Engineer: The target is a thioesterase domain-containing protein: MAERESRPLAWLGIETVKAGRGEVALEMEGRPDFADGDRIHRGFLAVLAQSALEGAIAADAVPGQAASGFDLQCNFTGVARAGERLRAVARVVHSGRRTALAECTITGPQGRLIGTATATFQPAEADG

The starting minibinder is: MRTLSLRFPDLGVDVDVTIDGDRLHARLVSDDDDDDDDRNARLAAVLLVEVLESGNTDLARQILEVFRN

Here is the predicted structure of the unmutated complex.
């Protein structure tokens, strides 16, 4: 629900392409503003992936549900370049009472692999 | 390996972002239940990790302004 985080995601230009049970696809343009030279800063790729991962977990969760405790890991195997349209597809891999695990693939044009990400979502991690 | 650690004392949130070669790892520690401000802090930290190293202060300021509170 919104509500809203809408300002940061709108600024990034993140758009929902698909949202369903345990799976989310988001897209974002690799704006030159987000680049160092021709290469998009990897933090922008990670945020695109994190947004998809969080969305996938939220769509799979019982409302009013999961706690905090986020751990995100990305592996970048390719480079996103300015002007490219970028896509992140995330799906829940495991959903249990104590943890949820989701995975995400980040691609560029023609499905070119840019990287992968995983997120774990833990309730009740109080001492952190 | 490089680590960026940001503290947001007004939110009770610490974010650690590590980048090592082709790997990025982000971990969030929060005093309270997660909310929109905590999430914005996480996103800002992840965005800033390479932007700060690049020296692009204009982009860093935009991120901080957009993700404020």
């Amino acid at each position: 629900m919104a509500e809203r985080e809408s300002r940061p995601l709108a600024w990034l230009g993140i758009e929902t392409v698909k949202a369903g049970r345990g799976e989310v696809a988001l897209e974002m343009e690799g704006r030159p503003d987000f680049a160092d030279g021709d290469r998009i800063h990897r933090g922008f790729l990670a945020v695109l992936a994190q947004s998809a991962l969080e969305g996938a977990i939220a769509a799979d969760a019982v409302p009013g549900q999961a706690a905090s405790g986020f751990d995100l890991q990305c592996n970048f195997t390719g480079v996103a370049r300015a002007g490219e349209r970028l896509r992140a597809v995330a799906r829940v891999v495991h959903s249990g009472r104590r943890t949820a695990l989701a995975e995400c693939t980040i691609t560029g044009p023609q499905g070119r692999l840019i990287g992968t990400a995983t997120a774990t979502f833990q309730p009740a991690e109080a001492d952190g | 390996m490089r680590t960026l650690s940001l503290r947001f004392p007004d939110l009770g949130v610490d974010v650690d972002v590590t980048i090592d070669g082709d790997r990025l790892h982000a971990r969030l520690v929060s005093d309270d239940d997660d909310d929109d401000d905590d999430r914005n802090a996480r996103l800002a930290a992840v965005l800033l990790v390479e932007v700060l190293e690049s020296g692009n202060t204009d982009l860093a300021r935009q991120i901080l302004e957009v993700f404020r509170n």

Analyst: Every structure and outcome here is a model's prediction, not an experimental result.

Engineer: True or false: Val29→Thr with Glu50→Ala weakens the binder.

Analyst: True, predicted binding is weaker. In the binder's first helix, Glu50 forms a salt bridge and a hydrogen bond with target Arg42, while alanine only rests against target Gly43. That loss probably matters most, since position 29 makes no lasting contact. The starting design remains the template, the best so far.

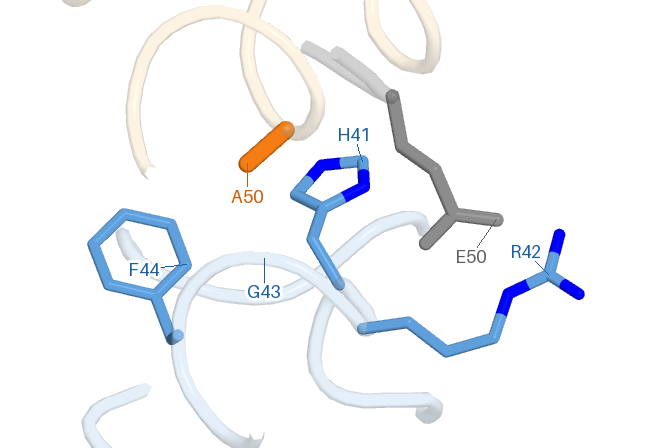
Glu50→Ala beside target His41, Arg42 and Gly43, with the old side chain gray, the new one orange and target residues blue. Here and below, any dashes link polar atoms that lie close in one sampled model; the discussion ignores those that don't recur across predictions.

Engineer: True or false: Ala26→Arg with Asn40→Leu would boost affinity.

Analyst: False; predicted affinity falls sharply. The binder's third strand pairs with a target strand. There, Arg26 adds a hydrogen bond to target Gln50, but binder Leu28 loses its backbone bond to target Phe70, suggesting that bulk disturbs the pairing. Leu40 settles against target Pro8.

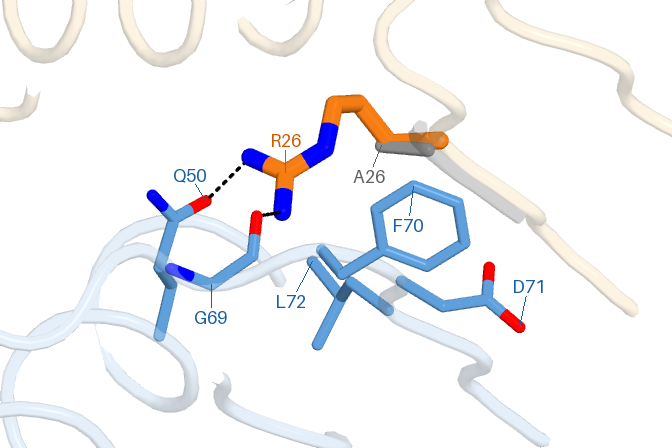
Ala26→Arg beside target Gln50, Phe70 and Leu72.

Engineer: Are Asp22→Gln, Asp36→Gln, Glu50→Lys and Phe67→Pro likely to make the binder stickier?

Analyst: No, it is predicted to be far less sticky, with no reliable placement. Lys50 may repel target Arg42, and proline removes the ring that lay against target Pro8 and Trp11.

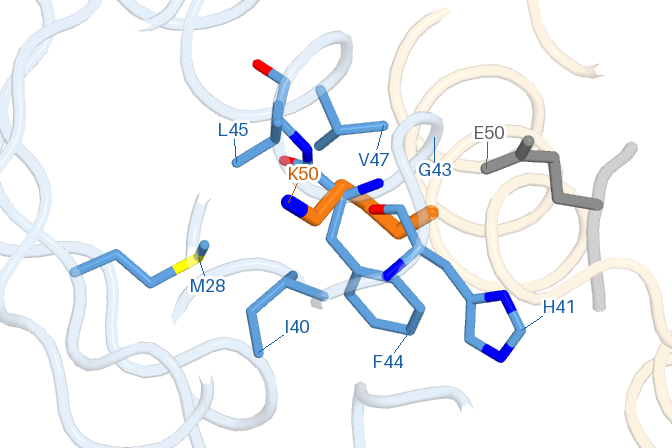
Glu50→Lys overlaid on the template's pose, near target His41, Gly43 and Phe44.

Engineer: Does Arg23→Leu with Leu24→Ile weaken or strengthen the grip?

Analyst: It greatly weakens the modelled grip. Binder position 23 loses its hydrogen bond to target Asn75. Ile24 keeps the strand pairing but trades packing against target Ala46 and Cys74 for Arg42, perhaps because it branches closer to the backbone.

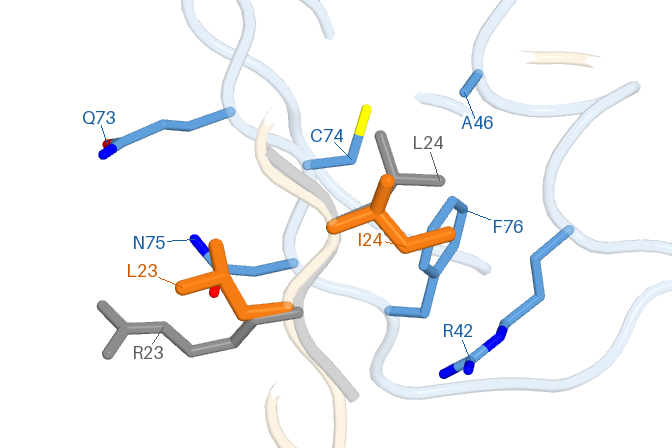
Arg23→Leu and Leu24→Ile beside target Ala46, Cys74, Asn75 and Phe76.

Engineer: Is binding gained or reduced with Asp38→Asn, Arg42→Gln, Leu43→Phe and Val46→Asp?

Analyst: Greatly reduced in the prediction, and the binder's position becomes uncertain. Its Val46 normally covers target Gly43 and Val47, where burying a charge is probably costly, though no substitution is isolated.

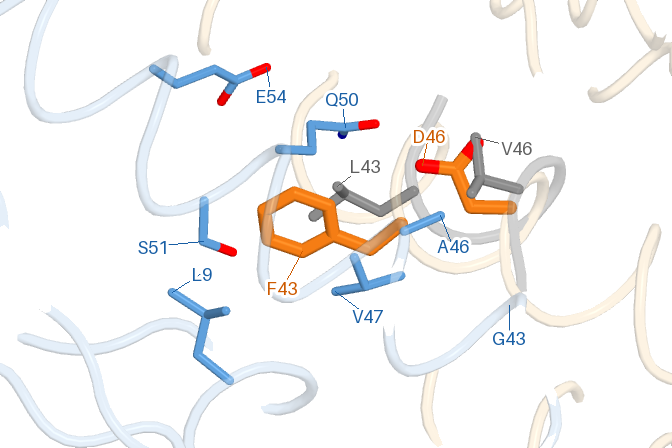
Leu43→Phe and Val46→Asp near target Gly43, Val47 and Gln50.

Engineer: True or false: Arg27→His with Leu47→Phe makes a weaker binder.

Analyst: True, it is predicted to be much weaker. His27 leans on target Asp71, and Phe47 meets target Leu12, Phe44 and Val47 just as leucine does. However, binder Leu59 and Phe67 lose target Trp11, so the larger ring may displace the binder's second helix.

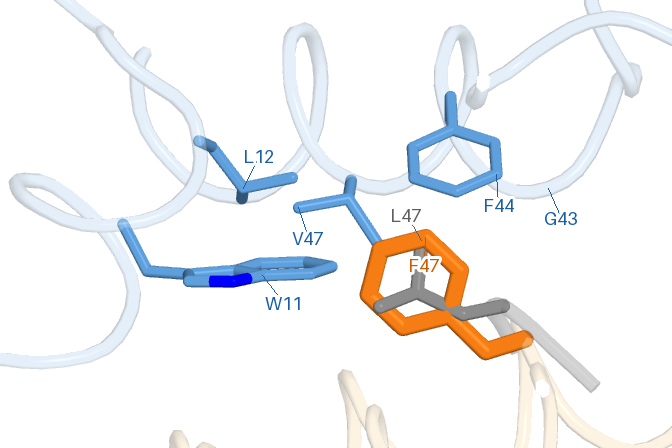
Leu47→Phe beside target Leu12, Phe44 and Val47.

Engineer: True or false: Leu47→Phe with Glu50→Lys would raise affinity.

Analyst: False; computed affinity drops steeply, and no dependable pose emerges. Possible crowding at binder position 47 now comes with a positive charge where target Arg42 had an acidic partner.

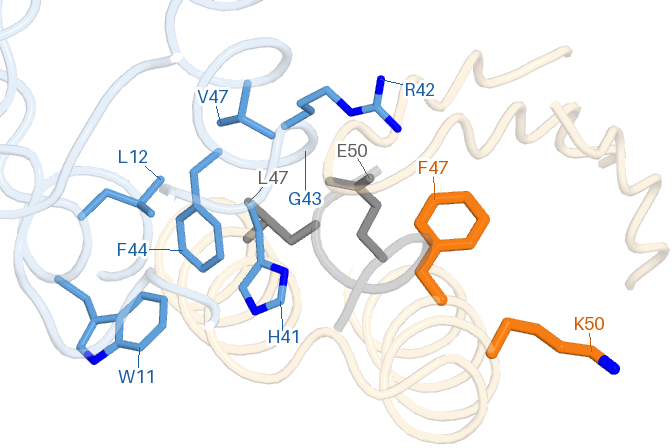
Leu47→Phe and Glu50→Lys overlaid on the template's pose, near target Arg42, Phe44 and Val47.

Engineer: Is Leu24→Glu with Leu43→Tyr likely to make it stickier?

Analyst: No, it is expected to be less sticky. Glu24 forms a salt bridge with target Arg42, and Tyr43 hydrogen-bonds to target Glu54. These gains apparently cannot repay the lost packing against target Ala46 and Cys74 and the lost backbone bond to target Phe70.

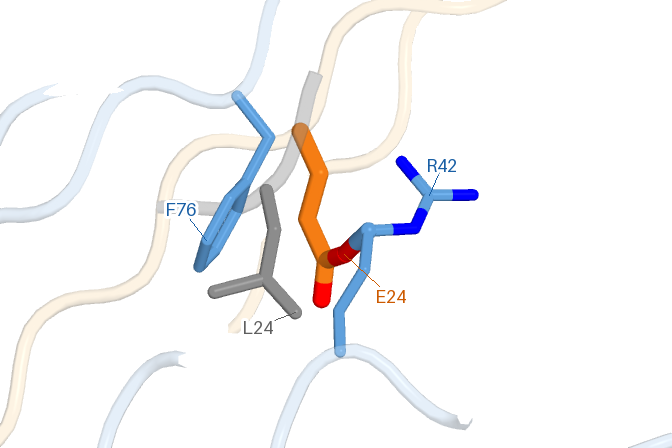
Leu24→Glu near target Arg42 and Phe76, with the template overlaid on the mutant's pose.

Engineer: Does Gly21→Asp with Arg42→Gln weaken or strengthen the grip?

Analyst: It strengthens the predicted grip. Binder position 42 exchanges a salt bridge with target Glu54 for a hydrogen bond to target Gln50. In the binder's loop, Asp21 retains a backbone bond to target Arg42, and neighbouring Asp20 gains one. Either substitution could be responsible, and both enter the template.

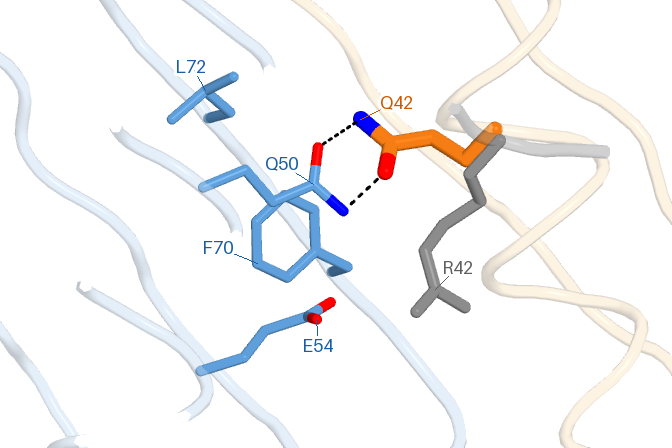
Binder Arg42→Gln beside target Gln50, Glu54 and Phe70.

Engineer: Is binding gained or reduced with Ala26→Ile and Arg27→Tyr?

Analyst: Predicted binding is greatly reduced. Ile26 adds packing against target Leu72, but binder Leu43 loses target Gln50, and Tyr27 only grazes the target strand. Bulk at position 26 again looks unwelcome.

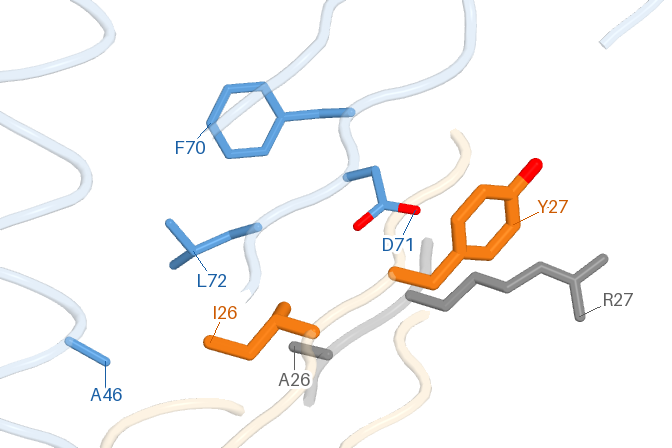
Ala26→Ile and Arg27→Tyr beside target Phe70, Asp71 and Leu72.

Engineer: True or false: Leu24→Phe, Ala26→Asn, Ile63→Ser and Val66→Ile weaken binding.

Analyst: True, modelled binding is far weaker, with no trustworthy pose. Larger residues may crowd the paired strands, while Ser63 removes a hydrophobic partner of target Trp11.

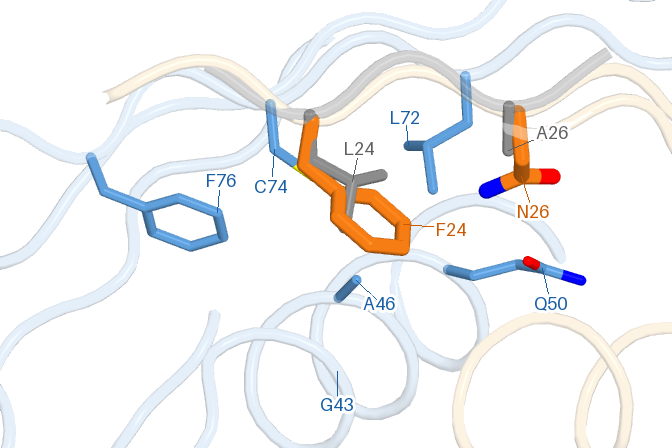
Leu24→Phe and Ala26→Asn near target Ala46, Leu72 and Phe76.

Engineer: True or false: Arg27→His, Asp32→Asn, Leu43→Gln and Val66→Thr would boost affinity.

Analyst: True, predicted affinity goes up, and all four join the template. Gln43 preserves leucine's packing while its amide bonds to target Ser51, and His27 hydrogen-bonds to target Asp71. These plausibly outweigh binder Gln42's lost bond to target Gln50. Thr66 still covers target Pro8 and Trp11, and Asn32 makes no lasting contact.

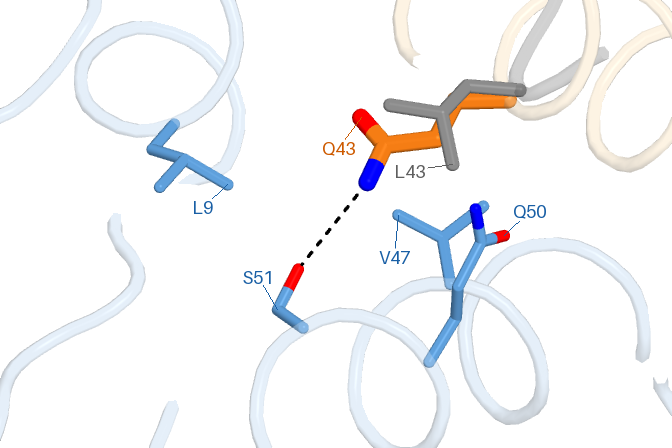
Leu43→Gln beside target Val47, Gln50 and Ser51.

Engineer: Is Ala26→Ser with Asp35→Ala likely to make it stickier?

Analyst: Yes, it is predicted to be stickier, and this mutant becomes the template. Ser26 keeps the backbone bond to target Leu72, and Ala35 just brushes target Gln65. The benefit may be indirect: binder Leu28 now meets target Gly69, and binder Gln42 bonds to target Gln50 and the Phe70 backbone.

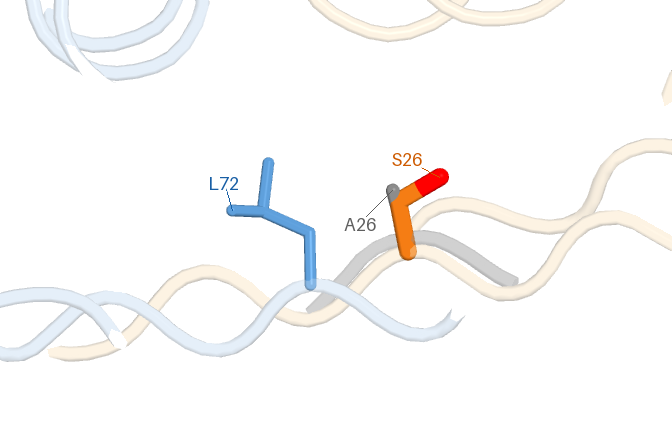
Ala26→Ser beside target Leu72.

Engineer: Does Ile19→Leu with Val46→Gln weaken or strengthen the grip?

Analyst: It weakens the computed grip. Leu19 still lies against target Arg42. Gln46 gains a hydrogen bond to target Gln50 but leaves target Gly43 and Val47, a patch that seems to prefer a compact hydrophobic partner.

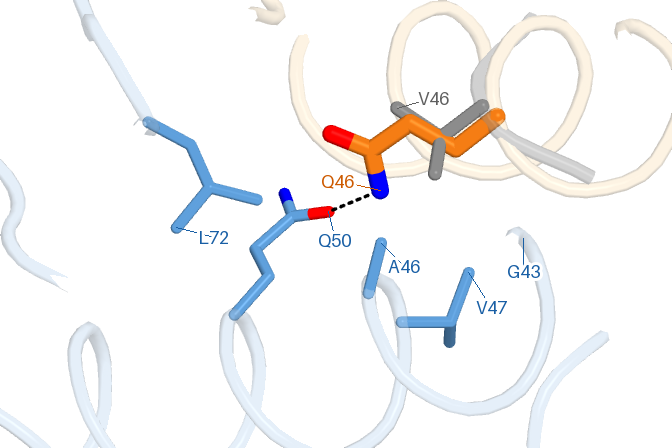
Val46→Gln beside target Gly43, Val47 and Gln50.

Engineer: Is binding gained or reduced with Ser26→Thr and Gln43→Glu?

Analyst: Sharply reduced, by prediction. Glu43 loses the bond to target Ser51 and puts a negative charge near target Glu54, probably repelling it. Thr26 adds contact with target Leu72, but binder His25 and His27 lose contacts with target Asp71.

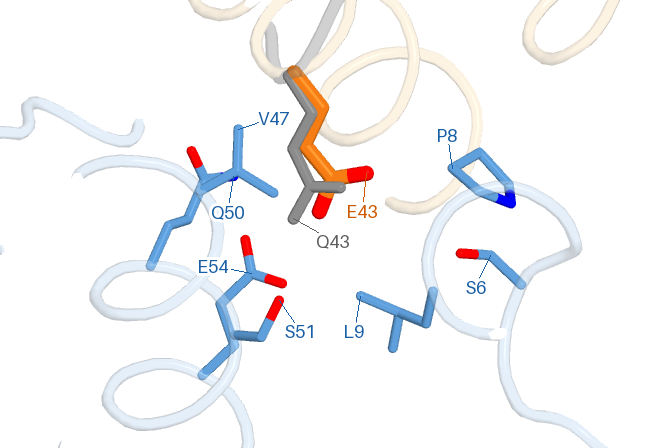
Gln43→Glu beside target Val47, Ser51 and Glu54.

Engineer: True or false: Gln42→Glu with Leu59→Ile makes a weaker binder.

Analyst: True, it is predicted to be weaker. Glu42 lacks glutamine's hydrogen-bond donor, which may explain the lost bonds to target Gln50 and Phe70. In the binder's second helix, Ile59 keeps target Trp11 and Phe44 but misses Phe34.

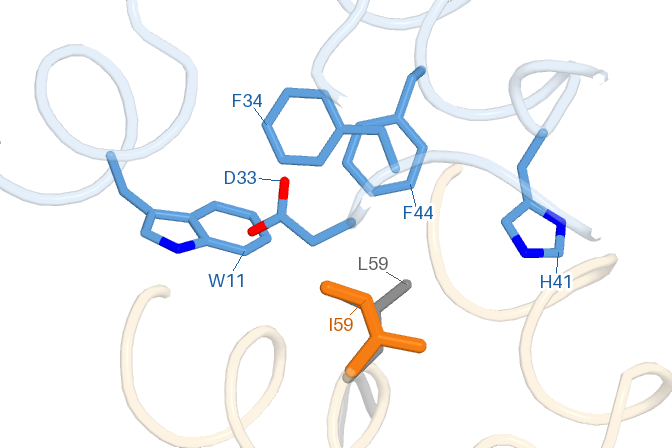
Leu59→Ile beside target Trp11, Phe34 and Phe44.

Engineer: True or false: Ile19→Val, Leu24→Pro, Val46→Met and Glu50→Ser would raise affinity.

Analyst: False; expected affinity falls a long way. Val19 no longer reaches target Arg42, and Ser50 makes hydrogen bonds but gives up its salt bridge, although binder Asp22 gains one. Pro24 may strain the strand, and Met46 may be too large despite its wider contacts.

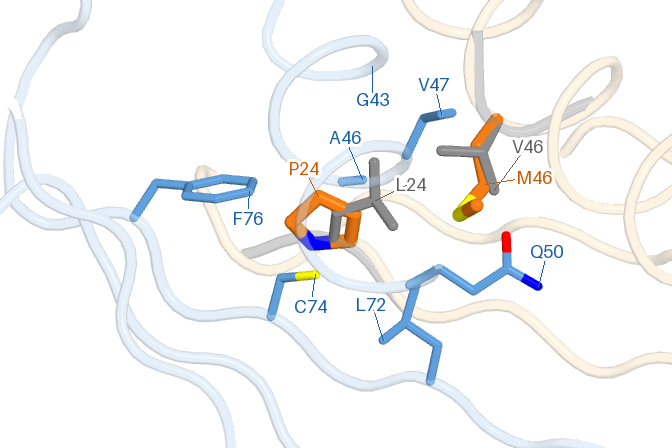
Leu24→Pro and Val46→Met beside target Val47, Leu72, Cys74 and Phe76.

Engineer: Is His27→Arg with Val51→Ile likely to make it stickier?

Analyst: No, predicted binding is about the same, so the template stays. Arg27 gives up the hydrogen bond to target Asp71, while Ile51 reaches target Phe44 as well as His41. The effects may cancel, or both may be small.

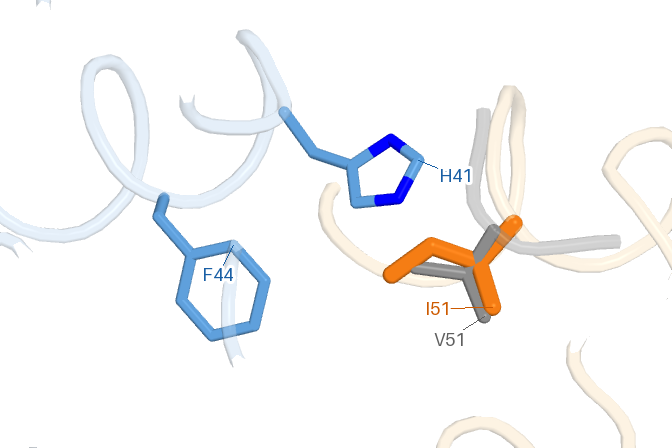
Val51→Ile beside target His41 and Phe44.

Engineer: Which design is best overall?

Analyst: The template carrying Gly21→Asp, Ala26→Ser, Arg27→His, Asp32→Asn, Asp35→Ala, Arg42→Gln, Leu43→Gln and Val66→Thr, predicted to bind far better than the start: MRTLSLRFPDLGVDVDVTIDDDRLHSHLVSDNDDADDDRNAQQAAVLLVEVLESGNTDLARQILETFRN

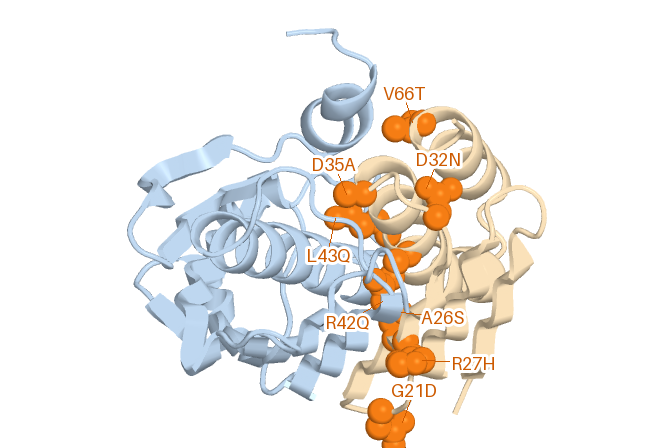
The final complex, with the target pale blue, the binder pale orange and side chains that differ from the start as orange spheres.

Engineer: What does this target want from a binder?

Analyst: The predictions favor a strand paired along target Ser68 to Phe76, with leucine at binder position 24 and a small serine or alanine at 26. On the binder's first helix, they favor neutral glutamines at 42 and 43 facing target Gln50 and Ser51, hydrophobic Val46 and Leu47, and Glu50 opposite target Arg42. On the second, Leu59, Ile63, Thr66 and Phe67 gather around target Trp11.

Because substitutions come in groups, each preference is an inference. Still, the predictions argue against bulk at binder positions 26 and 47, acids at 42 and 43, polar or long residues at 46, and replacing Leu24 or Glu50. A new contact seldom seems worth disturbing the strand pairing or the hydrophobic packing.